Side-chain replacements in a minibinder against a Pedobacter response regulator

The target was a response regulator from Pedobacter, possibly just one domain of the protein. The site combined a helical face, part hydrophobic and part acidic, with neighbouring loops.

Target sequence: MGKKILAIDDDIDILSIFQLVLEEDGFEVITSQIGISPEALSLMLPDLILLDINIDGFPKSGVDICTEYKMHKAVEHVPVLLVSSEHNLEMLAASCKANGFLSKPFNITELTNKVKEFVSSEIN

Starting sequence of the 90-residue binder: MSEEEIKEIREYMREVVEEFMDEARRAVEEKGKEKAKREVKALLYEFVEEMKEFVKEVAEELPEEVGEFAIEEKRKLVSEAFDLAKELMQ

Here is the predicted structure of the unmutated complex.
């Protein structure tokens, strides 16, 4: 019974790191180099979203995307973690009602622990 | 002109990836595959971040063709680093 994590980041290498680390812990990791509309998200219904703020080549920031999700009834319940190098990350997370944040660069244990805070830690 | 800069950049980036590879192999040799997995993943992430910062600096400070070279070279070396890391952790 694996939990589903959607990772949105324009950096394919970072997406690969998320897959490498989290799939070993039993999570299913779905990646996107661009933002995902609330409508498309409602068809995926991940258990957690890892969301970068600066998405090169996409017209919306992660802050804008998170705000959209939290205003959309079908997906407002899905937890969002902002994962970013922005210096005011905590304030940005509060502004868009993200459920948490993780500063880049992070260590692998920090990433794993943060994810487990939001995804049921049911050990099977 | 840019040829000399590209040569120096290629050599530097090769040195950085080789250092990662040496450190990753050493971790496995000293601890065994299972105990080294966390360290290998941490080393790989550090390498990816270091390359990202280096390429950003090159693209900001040097001619466009040198920046384009660094971007492409990073993709190649990161792929090599991921391949080694996966092999070491198998």
């Amino acid at each position: 019974m694996g939990k589903k994590i959607l990772a949105i980041d324009d950096d394919i290498d970072i997406l690969s790191i998320f897959q490498l680390v989290l799939e070993e812990d039993g999570f299913e990791v779905i990646t996107s180099q661009i933002g995902i509309s609330p409508e498309a998200l409602s068809l995926m219904l991940p258990d957690l979203i890892l969301l970068d703020i600066n998405i090169d080549g996409f017209p919306k920031s992660g802050v804008d995307i998170c705000t959209e999700y939290k205003m959309h009834k079908a997906v407002e319940h899905v937890p969002v973690l902002l994962v970013s190098s922005e210096h005011n990350l905590e304030m940005l997370a509060a502004s868009c009602k993200a459920n948490g944040f993780l500063s880049k660069p992070f260590n692998i244990t920090e990433l794993t622990n943060k994810v487990k805070e939001f995804v049921s830690s049911e050990i099977n | 002109m840019s040829e000399e800069e590209i040569k120096e950049i290629r050599e530097y980036m090769r040195e950085v990836v080789e250092e990662f590879m040496d450190e990753a192999r050493r971790a496995v040799e000293e601890k065994g595959k299972e105990k080294a997995k966390r360290e290998v993943k941490a080393l790989l992430y550090e390498f990816v971040e270091e390359m990202k910062e280096f390429v950003k600096e090159v693209a900001e400070e040097l001619p466009e063709e040198v920046g384009e070279f660094a971007i492409e070279e990073k993709r190649k070396l990161v792929s090599e680093a991921f391949d080694l890391a996966k092999e070491l952790m198998q």

The binder met the target with its second and third helices. On the second, Lys41, Leu44 and Tyr45 covered a greasy patch including target Ile17, Leu20, Val21 and Ile108, flanked by salt bridges from Lys37 to target Glu24 and from Lys52 to target Asp11. On the third, Lys74 and Val78 faced target Asp13, while Phe82 lay against target Ser16 and Ile17.

All structures and binding effects here were computed, and none was measured. Each variant was built on the current lead, initially the starting design, and compared with it.

The first variant, Lys37 to His with Lys86 to Arg, scored below the current lead. It could not be placed reliably on the target. Lys86 had only grazed target Leu20, whereas Lys37 had paired with target Glu24, a salt bridge that a shorter, mostly neutral histidine would probably not sustain.

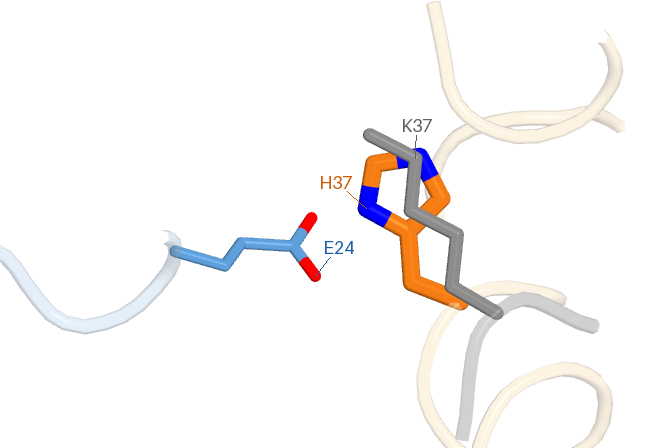
Lys37 to His beside target Glu24, with the old side chain in gray, the new one in orange and target residues in blue. Only one of the repeated predictions is pictured each time, with dashes for its possible hydrogen bonds; only those that persist from model to model count as bonds in the text.

Val78 to Phe with Lys86 to Glu was predicted to bind far more weakly, and its position on the target was uncertain. Val78 had rested against target Asp13, where a ring may have been too bulky. The glutamate also added negative charge near an already acidic surface.

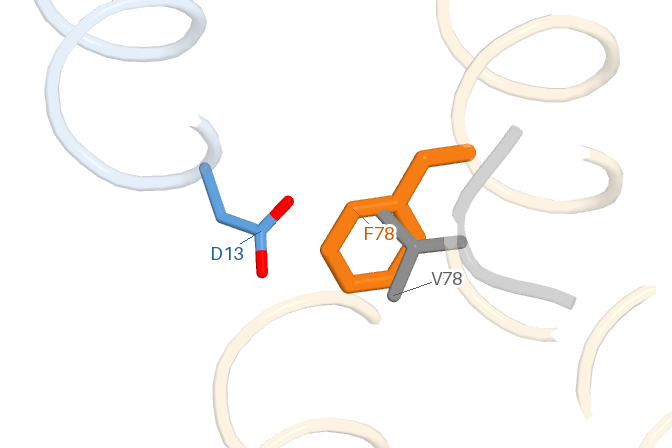
Val78 to Phe near target Asp13.

Replacing Leu44 with Met and Lys52 with Thr left the score about level. Position 44 shifted from target Ile17 to Leu20, and Thr52 hydrogen-bonded to target Asp11 in place of the salt bridge. Binder Lys74 picked up a bridge to Asp11, while Lys37 lost its own to target Glu24. The gains and losses seemed to cancel, and the lead stayed.

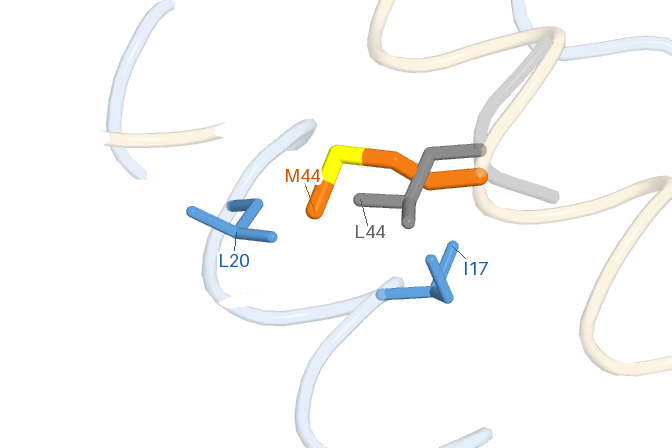
Leu44 to Met with target Ile17 and Leu20.

Lys74 to Leu together with Val78 to Thr scored far below the lead, with no dependable binding geometry. Both original residues had met target Asp13. Leucine could not supply the lysine's salt bridge and may have left that carboxylate poorly compensated, though the threonine could also have contributed.

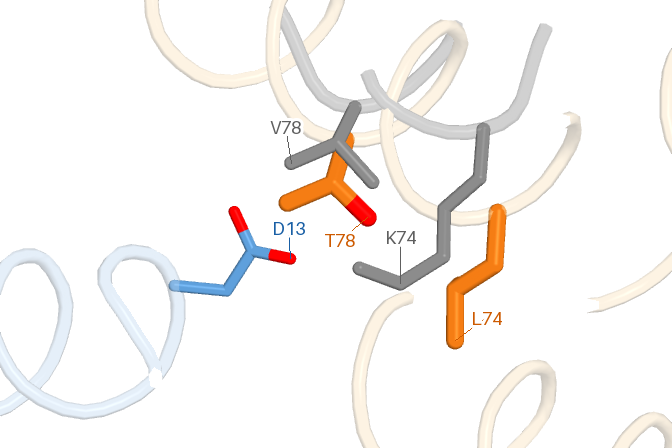
Val78 to Thr and Lys74 to Leu around target Asp13.

With Ala42 to Gln and Lys74 to Arg, predicted binding became far tighter. Alanine had hardly reached target Ile108, but glutamine lay against Asn107 and Ile108 and hydrogen-bonded to the Ile108 backbone. Arg74 only brushed target Asp11 and Asp13, without the earlier salt bridge. The contacts suggested glutamine as the main contributor, but it was not tested alone. This variant became the current lead.

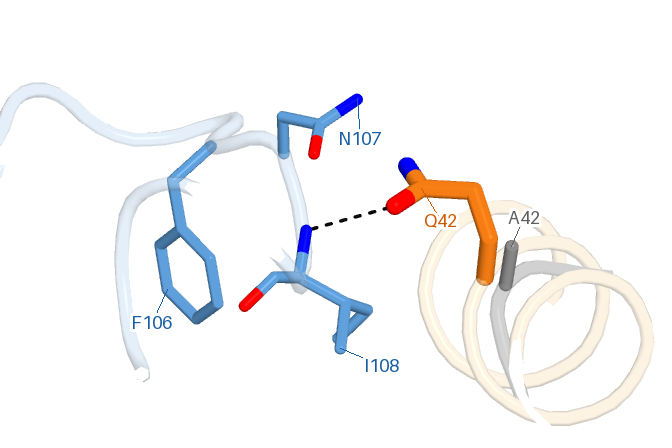
Ala42 to Gln beside target Phe106, Asn107 and Ile108.

Next came Gln42 to His and Lys52 to Tyr, which scored far below the new lead. No trustworthy complex emerged. A rigid histidine might not reproduce glutamine's backbone hydrogen bond, and tyrosine put a large neutral ring where lysine had paired with target Asp11.

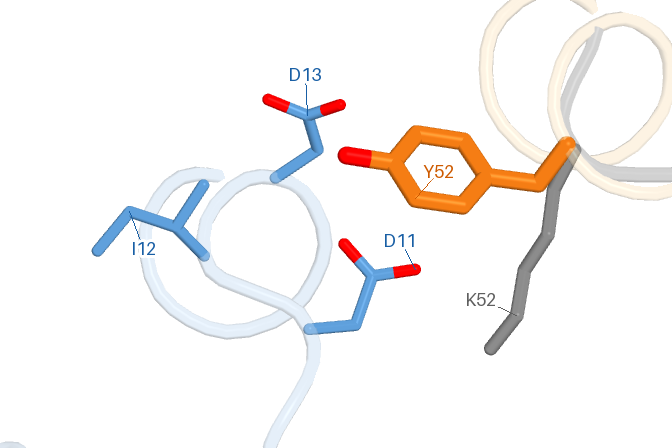
Lys52 to Tyr near target Asp11, Ile12 and Asp13, superimposed on the earlier design's pose.

The variant carrying Lys37 to Arg and Leu44 to Trp was predicted to bind much more weakly, and its docking was unresolved. Arginine kept the charge needed to pair with target Glu24, so crowding by tryptophan was the likelier problem. Leucine had fitted against target Ile17, and the similarly sized methionine had been tolerated.

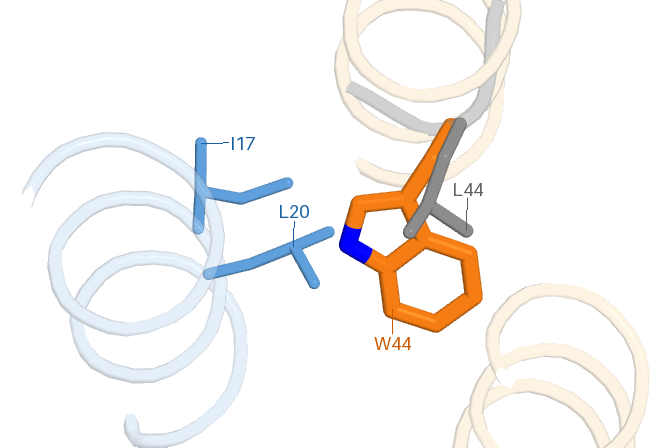
Leu44 to Trp with target Ile17 and Leu20.

Lys41 to Tyr plus Phe82 to Val scored below the lead. Tyrosine kept the contacts with target Leu20 and Val21, reached Ile108, and traded the Glu24 salt bridge for a hydrogen bond. Valine lost the ring's hold on target Ser16 and Ile17, and binder Arg38 gave up its hydrogen bond to target Thr109. The tyrosine's extra reach apparently did not offset the other changes.

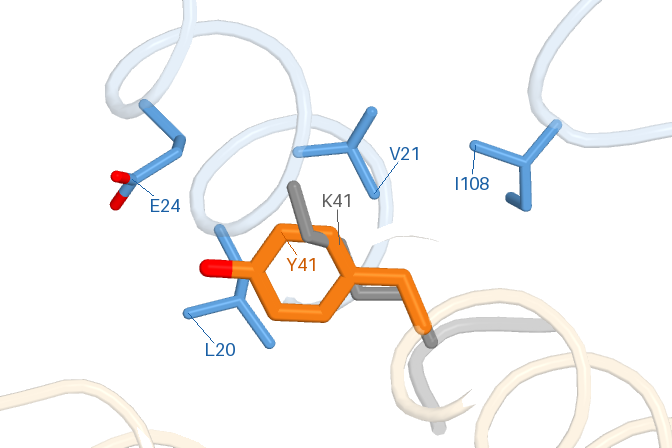
Lys41 to Tyr among target Leu20, Val21, Glu24 and Ile108.

Changing Lys52 to Met and Arg74 to Leu gave far weaker predicted binding. The binding arrangement could not be established. Both replacements removed positive charge beside target Asp11 and Asp13. Since Thr52 had been tolerated with Lys74 present, this corner plausibly needed polar partners, including at least one cation.

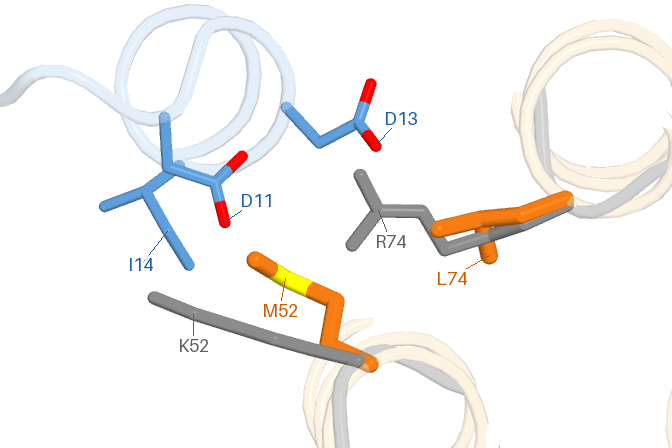
Lys52 to Met and Arg74 to Leu near target Asp11, Asp13 and Ile14, overlaid on the earlier design's pose.

When Arg38 to Tyr was combined with Phe82 to Val, the variant scored below the lead. Tyrosine exchanged the hydrogen bond to target Thr109 for one to Asn107 and leaned on Ile108 and Thr109. Val82 again left target Ile17, only skimming Leu20. Either replacement could have been responsible.

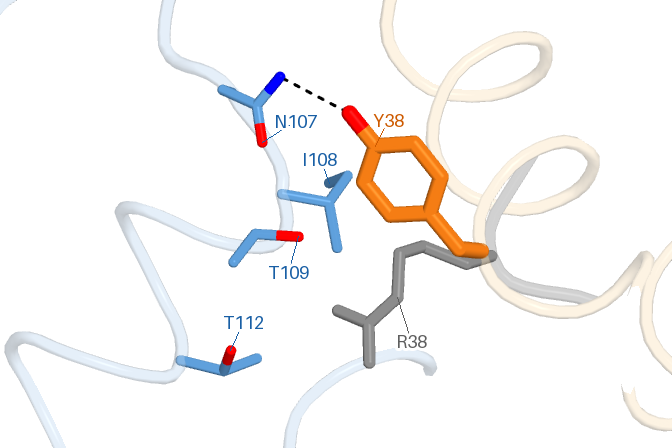
Arg38 to Tyr with target Asn107, Ile108, Thr109 and Thr112.

Arg74 to Lys with Val78 to Lys was predicted to bind more weakly. Yet both lysines formed salt bridges with target Asp13, and binder Lys41 gained one with target Asp25. The contacts did not explain the decline, although crowding two cations around one carboxylate and partly burying them could have been costly.

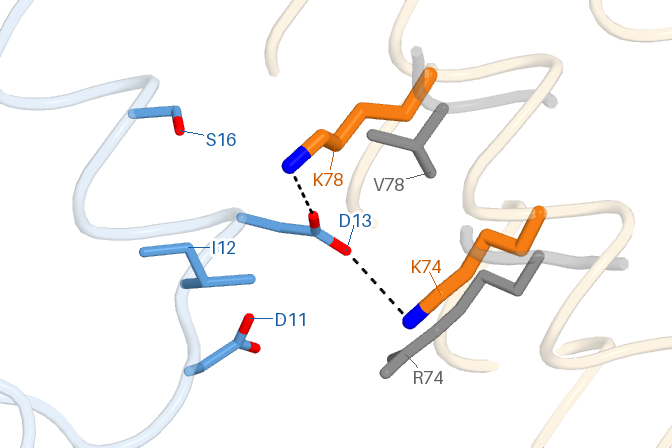
Val78 to Lys and Arg74 to Lys near target Asp11, Ile12, Asp13 and Ser16.

Lys41 to Met and Arg75 to His together scored above the lead. Methionine gave up the salt bridge but lay against target Leu20, Val21 and Glu24, while binder Lys37 made closer contact with Glu24. His75 lightly touched target Asp13, where arginine had made no lasting contact. A flexible, uncharged chain may have suited the greasy patch around position 41, though the two effects were not separated. Both replacements were carried forward, despite Arg38 losing its hydrogen bond to target Thr109.

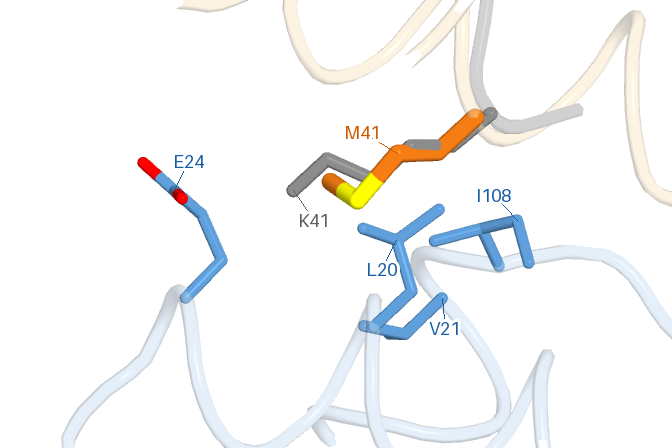
Lys41 to Met among target Leu20, Val21, Glu24 and Ile108.

Glu5 to Asn with Glu18 to Arg made little difference to predicted binding. Both positions lay on the binder's first helix and had no sustained target contact before or after. Neither replacement was kept.

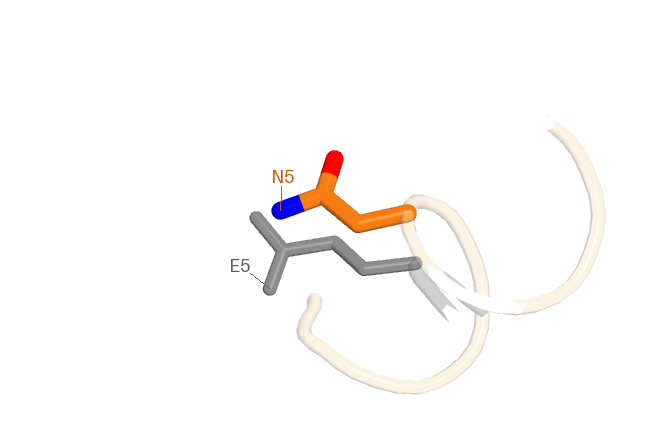
Close-up of Glu5 to Asn, with no target residue near enough to draw.

The pairing of Glu49 to Lys and Met89 to Arg scored below the lead. Lys49 settled against target Pro105, which glutamate had only brushed. Arg89 swapped methionine's packing against target Leu20 and Glu24 for a hydrogen bond to the Leu20 backbone and a bridge to Glu24. However, binder Leu44 lost target Ile17 and Tyr45 lost target Ile108, suggesting that the polar gains came at the expense of central hydrophobic packing.

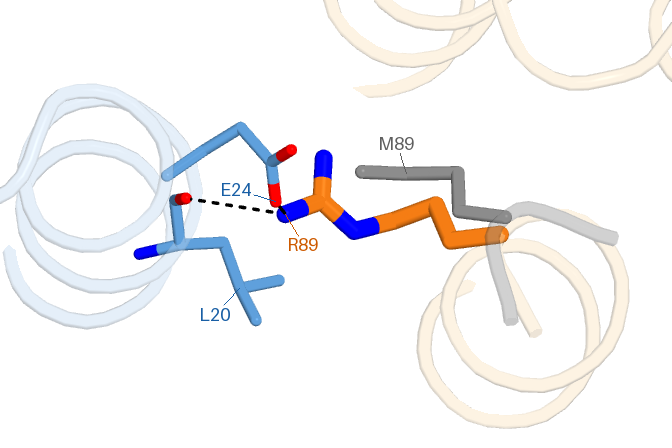
Met89 to Arg beside target Leu20 and Glu24.

After Ser2 to Asn and Ser79 to Ala, the score was essentially unchanged. Neither position, on the first and third helices respectively, engaged the target in either form, and the lead was retained.

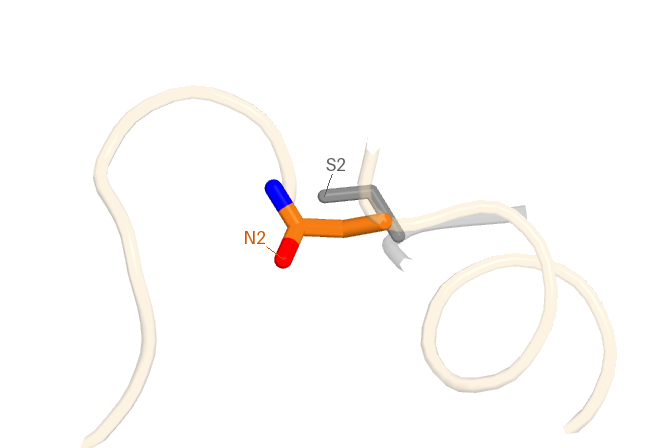
Close-up of Ser2 to Asn, with no target residue within drawing range.

Val40 to Ile with Phe82 to Val was predicted to bind more tightly, and became the current lead. Position 40 made no steady target contact with either side chain, and Val82 only grazed target Ser16. Elsewhere, binder Val48 and Arg74 closed in on target Asp13, and His75 reached target Ile12. The helices may have reseated slightly. Because Val82 had also appeared in two lower-scoring variants, its effect probably depended on the surrounding residues.

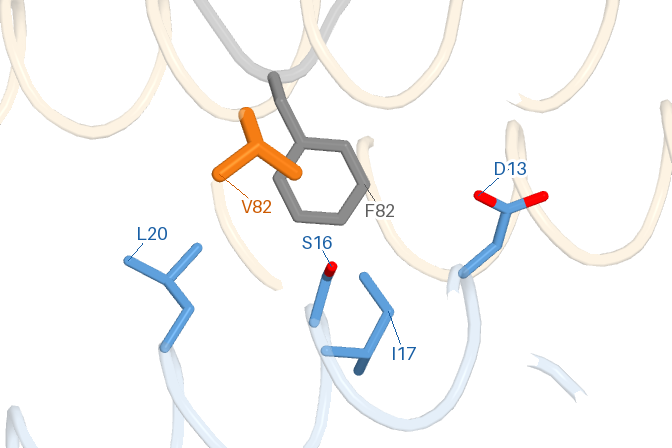
Phe82 to Val with target Asp13, Ser16, Ile17 and Leu20.

That variant was the best overall and scored far above the starting design. It carried Ile40, Met41, Gln42, Arg74, His75 and Val82. In its confidently predicted interface, Arg74 bridged to target Asp11 and Asp13, His75 hydrogen-bonded to Asp13, and Arg38 again bonded to target Thr109.

Final sequence: MSEEEIKEIREYMREVVEEFMDEARRAVEEKGKEKAKREIMQLLYEFVEEMKEFVKEVAEELPEEVGEFAIEERHKLVSEAVDLAKELMQ

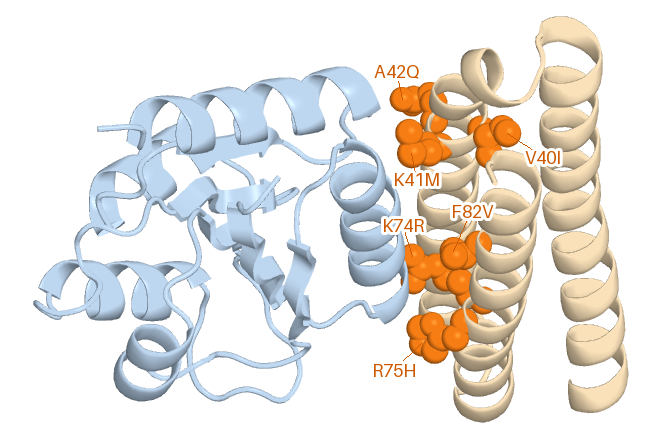
The whole final complex, with the target in pale blue, the binder in pale orange and side chains differing from the start as orange spheres.

Overall, the predictions favored a hydrophobic centre with polar edges. On the binder's second helix, that meant a flexible nonpolar residue at 41 over target Leu20 and Val21, a medium-sized one at 44 against target Ile17, and glutamine at 42 reaching the target Ile108 backbone. Tyr45 covered target Ile17, Pro105, Phe106 and Ile108 and bonded to the Phe106 backbone, although it was never varied. At the edges, the favored binder residues were Lys37 facing target Glu24, and Lys52, Arg74 and His75 around target Asp11 and Asp13, with compact Val78 alongside.

The predictions disfavored variants with large rings at binder positions 44, 52 or 78, or with leucine in place of the cation at 74, and extra salt bridges did not reliably help. Since every replacement came with a partner, these preferences remained inferences about the individual positions.